Sequence changes in a minibinder directed at sigma-70

A surface that mixes hydrophobic side chains with polar groups poses a double problem: a binder must cover the former closely while replacing the hydrogen bonds that the latter make with water. The site examined here, built from helices, loops and a short strand, belonged to RNA polymerase subunit sigma-70 from Haloferax, possibly a single domain of it.

Target sequence: MDSNIITEVYALPERLGLPYAFTRIDAVYIWTLGGYQVARNPDDYPIFVAVLESDVSSWQSFFEEYHIPSAFERQPETEVEGPLQVVLEPRPNLSTTTVEGHPVITLQETLEYARENSCHFGSAIPVLQEQYDATEE

Starting 66-residue minibinder: QNINYEAVYREAVRRLEAEGLLPGAVLRLEREEDEDYVIVRVHVEYPPGAPRPRRPRYIIAHFFRR

Co-folded model of the target and the binder:
């Protein structure tokens, strides 16, 4: 999947105008400024978005209008029509920040995610620590 | 079952070349696995004195389902 598709997909949630934050794999990508990339299958491209619990129905309708499947857990590609799916993570509250124009969960939560998934993302922790220090300007 | 490490390496080279990041890059593959995945990471580093991008390294992780 090329970088144009990633740019367009990451811009889509902003159109609804409700609070959200990129989480999980996408938070690692955003916070590392692309320094830790998950090579995604062109036919299986999930994005992870934290949303308010009260807004879930609005998000589901929104993605349905764009013909993008959404669910609360990642679905197998054999059950998803097309390459994209959105995994909605409902929360009672959102604690977010903005990195390179993208609402995203906090750096602390991103580090916690990487530590909890250390086989997959433990190598991202040094990258995050290095970038955090390097962004002091 | 067999991971095509040459394809992983070539994809990393292709990505770096497309962004102008290939000159001076030193690539190293790392393999790790758990119950569900084999993870192949391409570590991209730039030695001291090489033209370098904004960051001293990049990691591209490939997840292969077991």
């Amino acid at each position: 999947m090329d970088s144009n598709i990633i740019t367009e997909v990451y811009a889509l949630p902003e159109r609804l105008g409700l609070p959200y934050a990129f989480t999980r794999i996408d938070a690692v990508y955003i916070w590392t400024l692309g320094g830790y990339q998950v090579a995604r299958n062109p036919d299986d491209y999930p994005i992870f978005v934290a949303v308010l619990e009260s807004d879930v129905s609005s998000w589901q309708s929104f993605f349905e209008e764009y013909h993008i499947p959404s669910a609360f857990e990642r679905q197998p590609e054999t059950e998803v029509e097309g390459p994209l799916q959105v995994v909605l993570e409902p929360r009672p509250n959102l604690s977010t920040t903005t990195v390179e124009g993208h609402p995203v969960i906090t750096l602390q939560e991103t580090l916690e995610y990487a530590r909890e998934n250390s086989c997959h993302f433990g190598s991202a922790i040094p990258v995050l620590q290095e970038q955090y220090d390097a962004t002091e300007e | 079952q067999n991971i095509n490490y040459e394809a992983v390496y070539r994809e990393a080279v292709r990505r770096l070349e497309a962004e102008g990041l290939l000159p001076g890059a030193v690539l190293r593959l790392e393999r790790e696995e758990d119950e569900d995945y084999v993870i192949v990471r391409v570590h991209v580093e730039y030695p001291p004195g090489a033209p370098r991008p904004r960051r001293p390294r990049y990691i591209i992780a490939h997840f292969f389902r077991r």

All structures and binding effects were computed, and confirming them would take experiments. Each mutant was made from, and compared with, the best design so far. Residues belong to the binder unless assigned to the target.

1. I39V/H62F/F63I was predicted to boost binding greatly and was carried forward. The starting design had no reliable docked position. Now Val39, on the second strand, met target Cys119, while on the third strand Phe62 covered target Ala39 and Ile63 lay against target Val38 and His120. Better hydrophobic fit probably contributed, although no change was isolated.

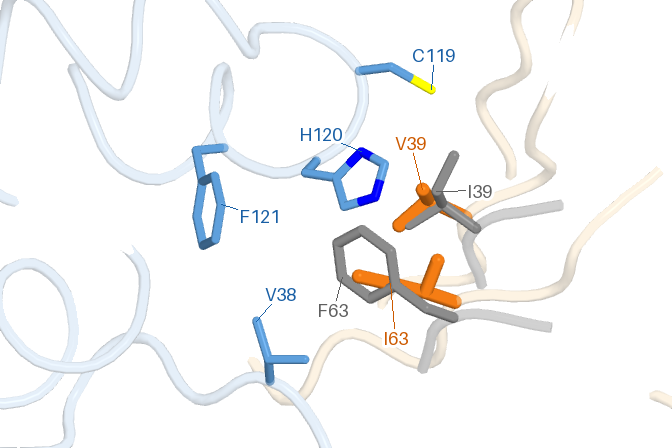
F63I and I39V with target Val38, Cys119 and His120; old side chains are gray, new ones orange and target residues blue. Dashes in these pictures mark polar contacts in a single prediction; some don't hold up in repeat predictions, and the text doesn't count them.

2. V39E/R41N/F62M was predicted to bind far worse, and no dependable complex emerged. Arg41 had hydrogen-bonded to target Tyr36, Ser123 and the Cys119 backbone. Asparagine may have been too short to substitute, while glutamate brought a charge where Val39 had touched target Cys119.

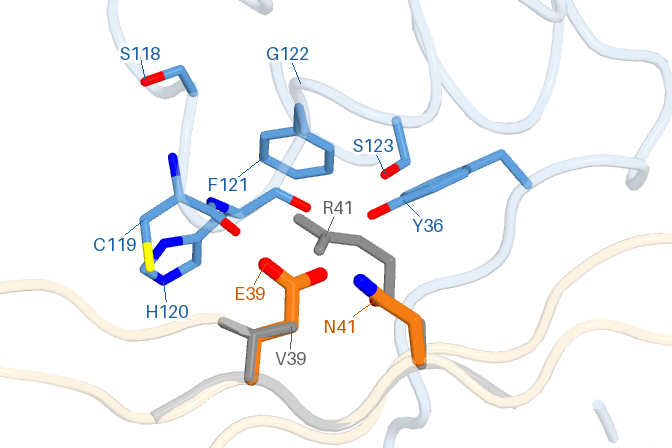
R41N and V39E, overlaid on the earlier pose, with target Tyr36, Cys119 and Ser123.

3. R55H/Y58Q/I59Q was predicted to diminish binding sharply. Arg55 had hydrogen-bonded to target Thr32 and Gln131, and Tyr58 had covered target Gly34 and Gly35. Ile59 had rested on target Tyr36 while pairing its backbone with target Gly35 and Gln37. Docking became uncertain, perhaps because flexible, polar glutamines supported this strand pairing poorly.

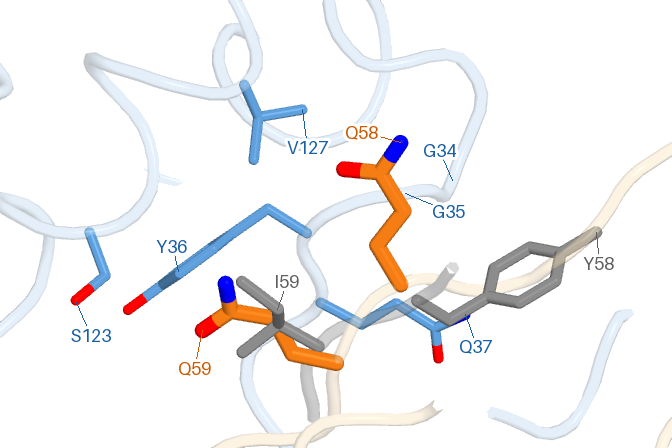
I59Q and Y58Q, overlaid on the earlier pose, with target Gly34, Gly35 and Tyr36.

4. For E19A/D34M/Y37L, much worse binding was predicted. Alanine gave up the contacts of helical Glu19 with target Met1 and Ser3, though it also removed a like charge near target Asp2. Met34 still met target Cys119, but Leu37 only grazed target His120, where tyrosine had packed. Val39 lost target Cys119 too, suggesting a generally looser fit.

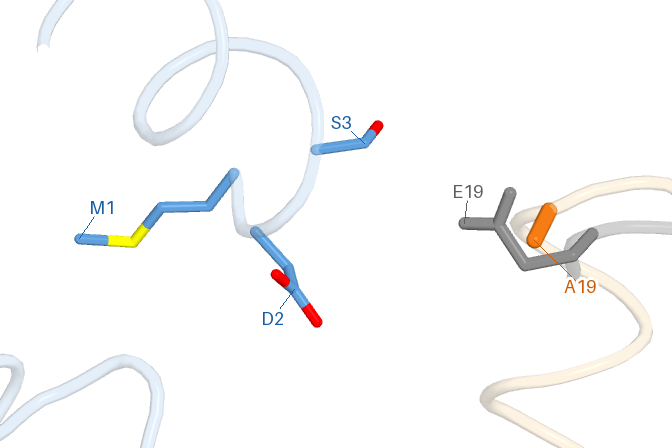
E19A with target Met1, Asp2 and Ser3.

5. The Y37I/V39L/R55T mutant was predicted to bind far worse and could not be placed reliably. Threonine probably lacked the reach that had let Arg55, in a loop, bridge the target's Thr32 backbone and Gln131. Reshaping the contacts with target Cys119 and His120 may also have mattered.

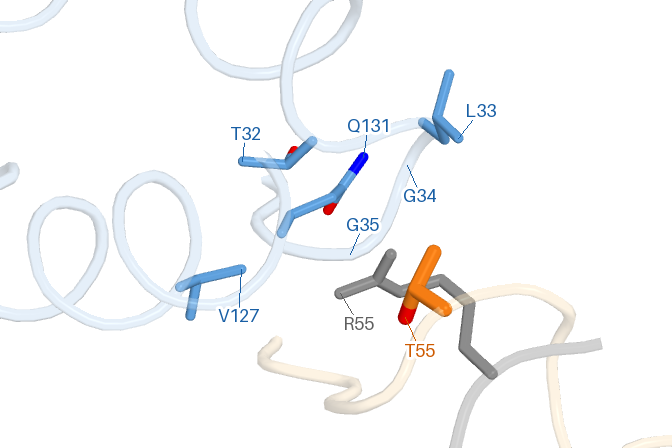
R55T, overlaid on the earlier pose, with target Thr32, Gly35 and Gln131.

6. E33W/I59Y was predicted to diminish binding. Tyr59 preserved the strand pairing, added packing against target Val38 and His120, and hydrogen-bonded to that histidine. Trp33 found no stable partner, whereas glutamate had brushed target Cys119. These contacts did not explain the decline.

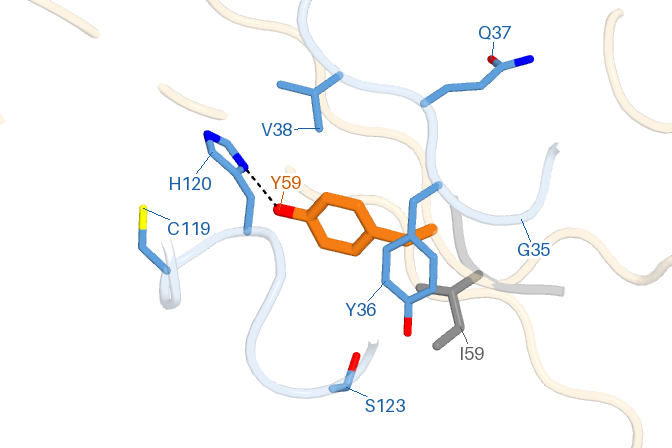
I59Y with target Tyr36, Val38 and His120.

7. With E30V/D34I/V39D, predicted binding diminished steeply, leaving no well-defined complex. Glu30 had only skimmed target Ser123, but Asp34 and Val39 had both lain against target Cys119. As in mutant 2, the cost of stripping water from a carboxylate at position 39 was a plausible cause.

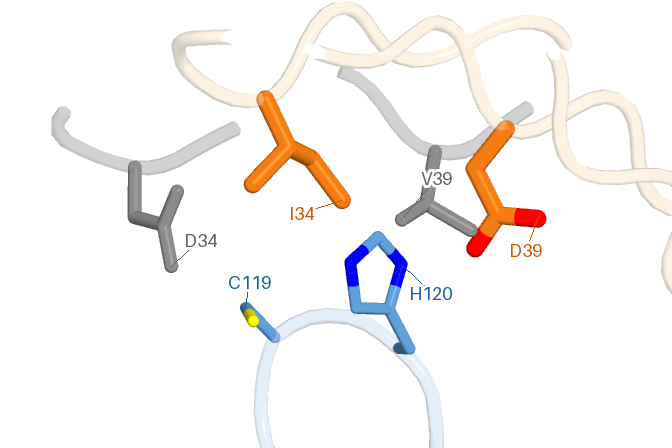
V39D and D34I with target Cys119 and His120.

8. E30D/Y37F/I60V was predicted to bind worse. Phe37 still packed against target His120, Val60 kept faint contact with target Gln37 and Ala39, and Asp30 lost a marginal contact with target Ser123. Each side chain had been trimmed slightly, but the contacts revealed no clear cause.

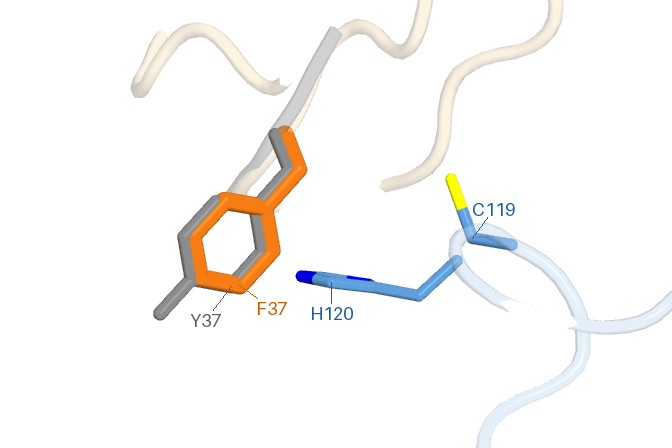
Y37F with target Cys119 and His120.

9. E32K/I63P left predicted binding essentially unchanged and was not retained. Pro63 met target Val38 and His120 as isoleucine had, suggesting that a compact apolar ring sufficed there. Lys32 drew away from target Cys119, and Arg41 exchanged its hydrogen bond to target Tyr36 for one to the target's Ser118 backbone.

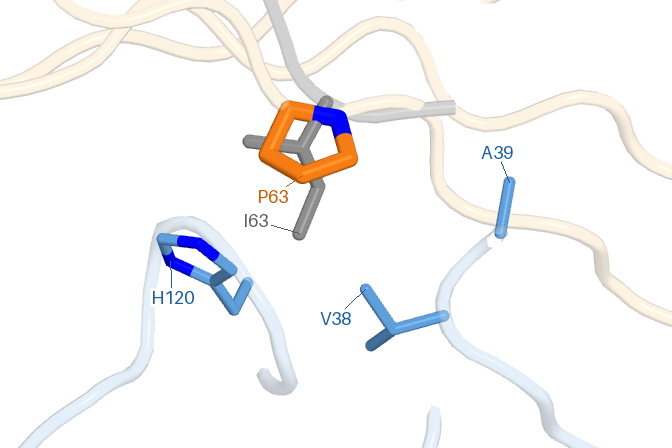
I63P with target Val38, Ala39 and His120.

10. Y5P/D34G/I59F was predicted to diminish binding severely, and the binder's position became unresolved. Tyr5 had made no lasting target contact, so proline may have acted by disturbing the helix. Glycine removed the side chain touching target Cys119, and the effect of Phe59 could not be separated.

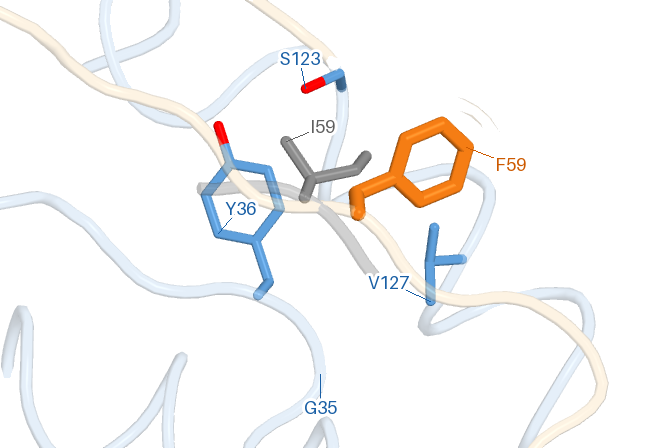
I59F with target Gly35, Tyr36 and Val127.

11. The I59V/A61E mutant was predicted to bind much worse, with no credible docking. Ala61 had sat against target Tyr36, its backbone hydrogen-bonded to target Gln37 and Ala39. Such close pairing probably left little room for glutamate, while valine offered target Tyr36 less surface than Ile59 had.

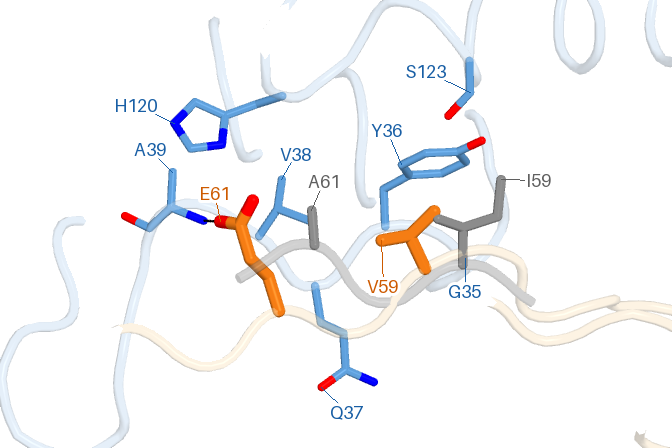
A61E and I59V with target Tyr36, Gln37 and Val38.

12. R41L/I59Y/I63P was predicted to boost binding and became the best design so far. Leu41 surrendered arginine's hydrogen bonds but stayed against target Tyr36, and Pro63 kept target Val38. Tyr59 now packed against target Tyr36 and Val127, whereas in mutant 6 it had reached toward target His120. The smaller leucine may have made room for the ring, which would explain why the same tyrosine accompanied opposite outcomes.

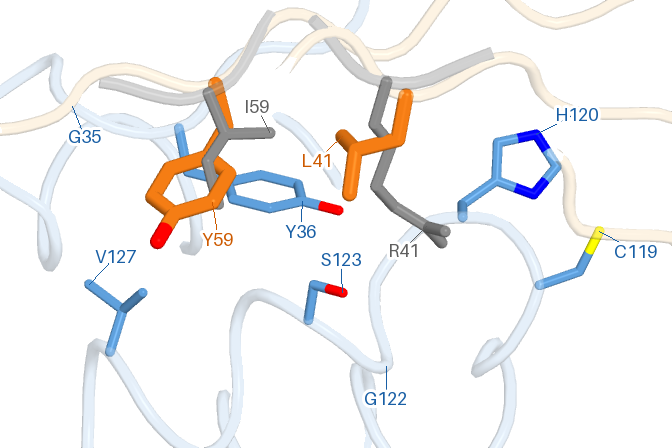
I59Y and R41L with target Tyr36, Ser123 and Val127.

13. For L41M/A61E, the prediction was far worse binding, without a settled complex. Leu41 had touched target Tyr36, and Ala61 target Val38. Because methionine preserved hydrophobic character, the glutamate shared with mutant 11 was the likelier cause.

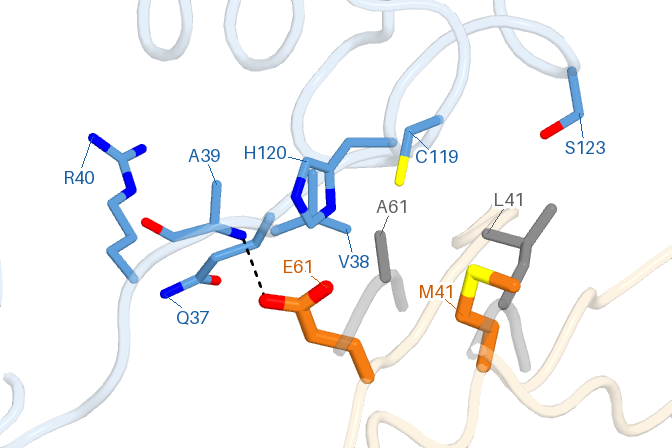
A61E and L41M with target Gln37, Val38 and His120.

14. L41R/Y59V/A61D was predicted to diminish binding greatly, and no trustworthy arrangement remained. The changes removed the ring spanning target Tyr36 and Val127 and put a charge where alanine had met target Val38. Either could have undermined the paired strand.

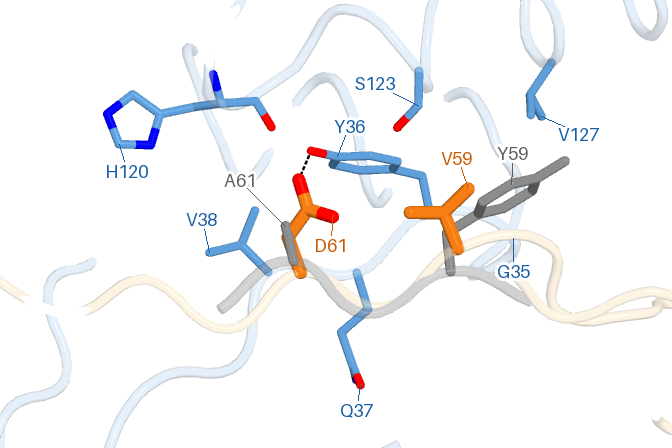
A61D and Y59V with target Tyr36, Val38 and Val127.

15. D34E/R54A was predicted to bind far worse. Glu34 still touched target Cys119, but Val39 lost both target Cys119 and His120. With Arg54 no longer grazing target Glu100, Arg55 formed a salt bridge there and released the target's Thr32 backbone. The loop changes thus seemed to act through other residues, and the new ion pair apparently did not compensate.

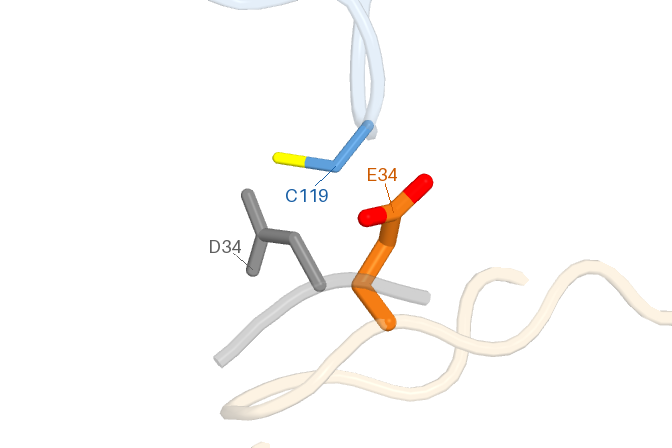
D34E with target Cys119.

16. With Y5P/A61D, predicted binding diminished sharply. Asp61 nevertheless kept the backbone pairing and gained a hydrogen bond to target His120, while position 5 stayed out of the interface. The contacts alone did not account for the loss; burial of the carboxylate or a proline-distorted helix might have.

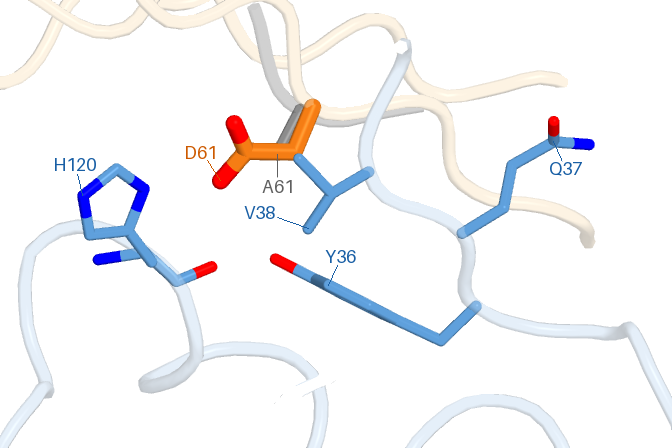
A61D with target Gln37, Val38 and His120.

17. E32K/I60T was predicted to bind better and was carried forward. Thr60 kept isoleucine's packing against target Gln37, added a hydrogen bond to it and touched target Ala39. Threonine plausibly suited this spot by combining a strand-favoring branch with a hydroxyl. Lys32 traded contact with target Cys119 for a hydrogen bond to target Ser123, so either change could have contributed.

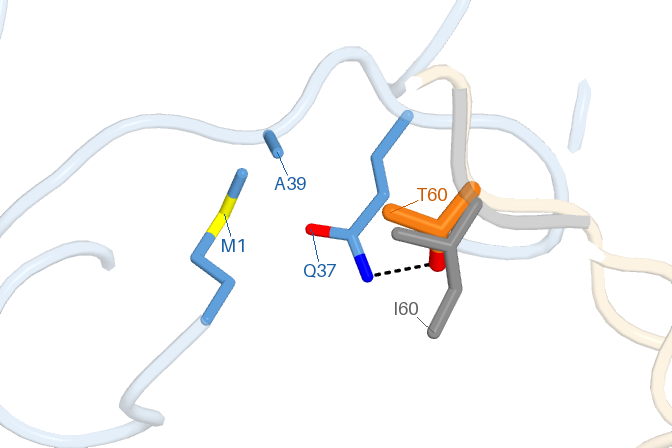
I60T with target Met1, Gln37 and Ala39.

18. R15P/K32E/A61H was predicted to diminish binding greatly, and the binder lacked a convincing placement. Helical Arg15 had touched target Ala39 and hydrogen-bonded to the target's Arg40 backbone and Asn41. Proline removed that side chain and probably strained the helix, Glu32 replaced the lysine bonded to target Ser123, and histidine may have crowded position 61.

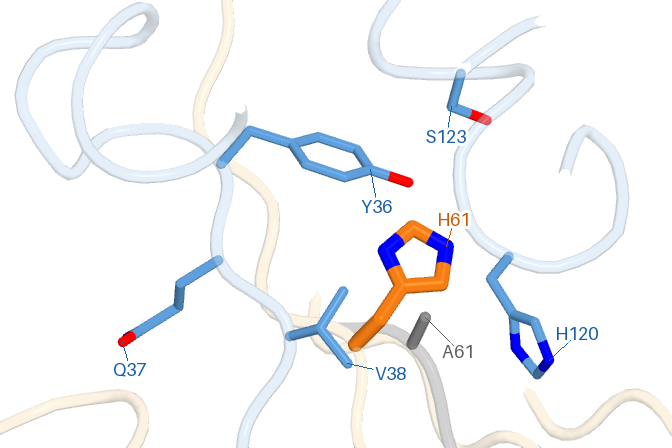
A61H with target Tyr36, Val38 and His120.

The best design overall was mutant 17, which carried E32K/I39V/R41L/I59Y/I60T/H62F/F63P. It had a confidently modelled interface and was predicted to bind far better than the starting design.

Final sequence: QNINYEAVYREAVRRLEAEGLLPGAVLRLERKEDEDYVVVLVHVEYPPGAPRPRRPRYYTAFPFRR

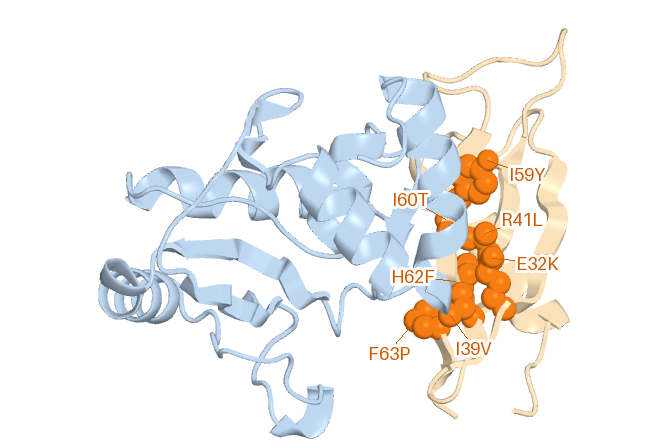
The final complex, with the target pale blue, the binder pale orange and side chains differing from the start as orange spheres.

The predictions favored a binder whose third strand paired, through the backbone at positions 59 and 61, with target Gly35, Gln37 and Ala39. Along that strand, the preferred design had aromatic rings at 58 and 62, threonine at 60 for target Gln37, a small alanine at 61, and proline or isoleucine at 63 against target Val38. Tyr59 was favored alongside Leu41, the two covering target Tyr36. Aromatic Tyr37 and compact, apolar Val39 covered the patch around target Cys119 and His120, assisted by Asp34, while the long polar side chains of Arg15, Glu19, Lys32, Arg54 and Arg55 supplied hydrogen bonds and a salt bridge.

The predictions disfavored mutants with acidic residues at 39, larger or charged residues at 61, shorter side chains at 55, or proline in the helix. Because every mutant combined several changes, these preferences remained inferences, and added contacts alone did not ensure better predicted binding.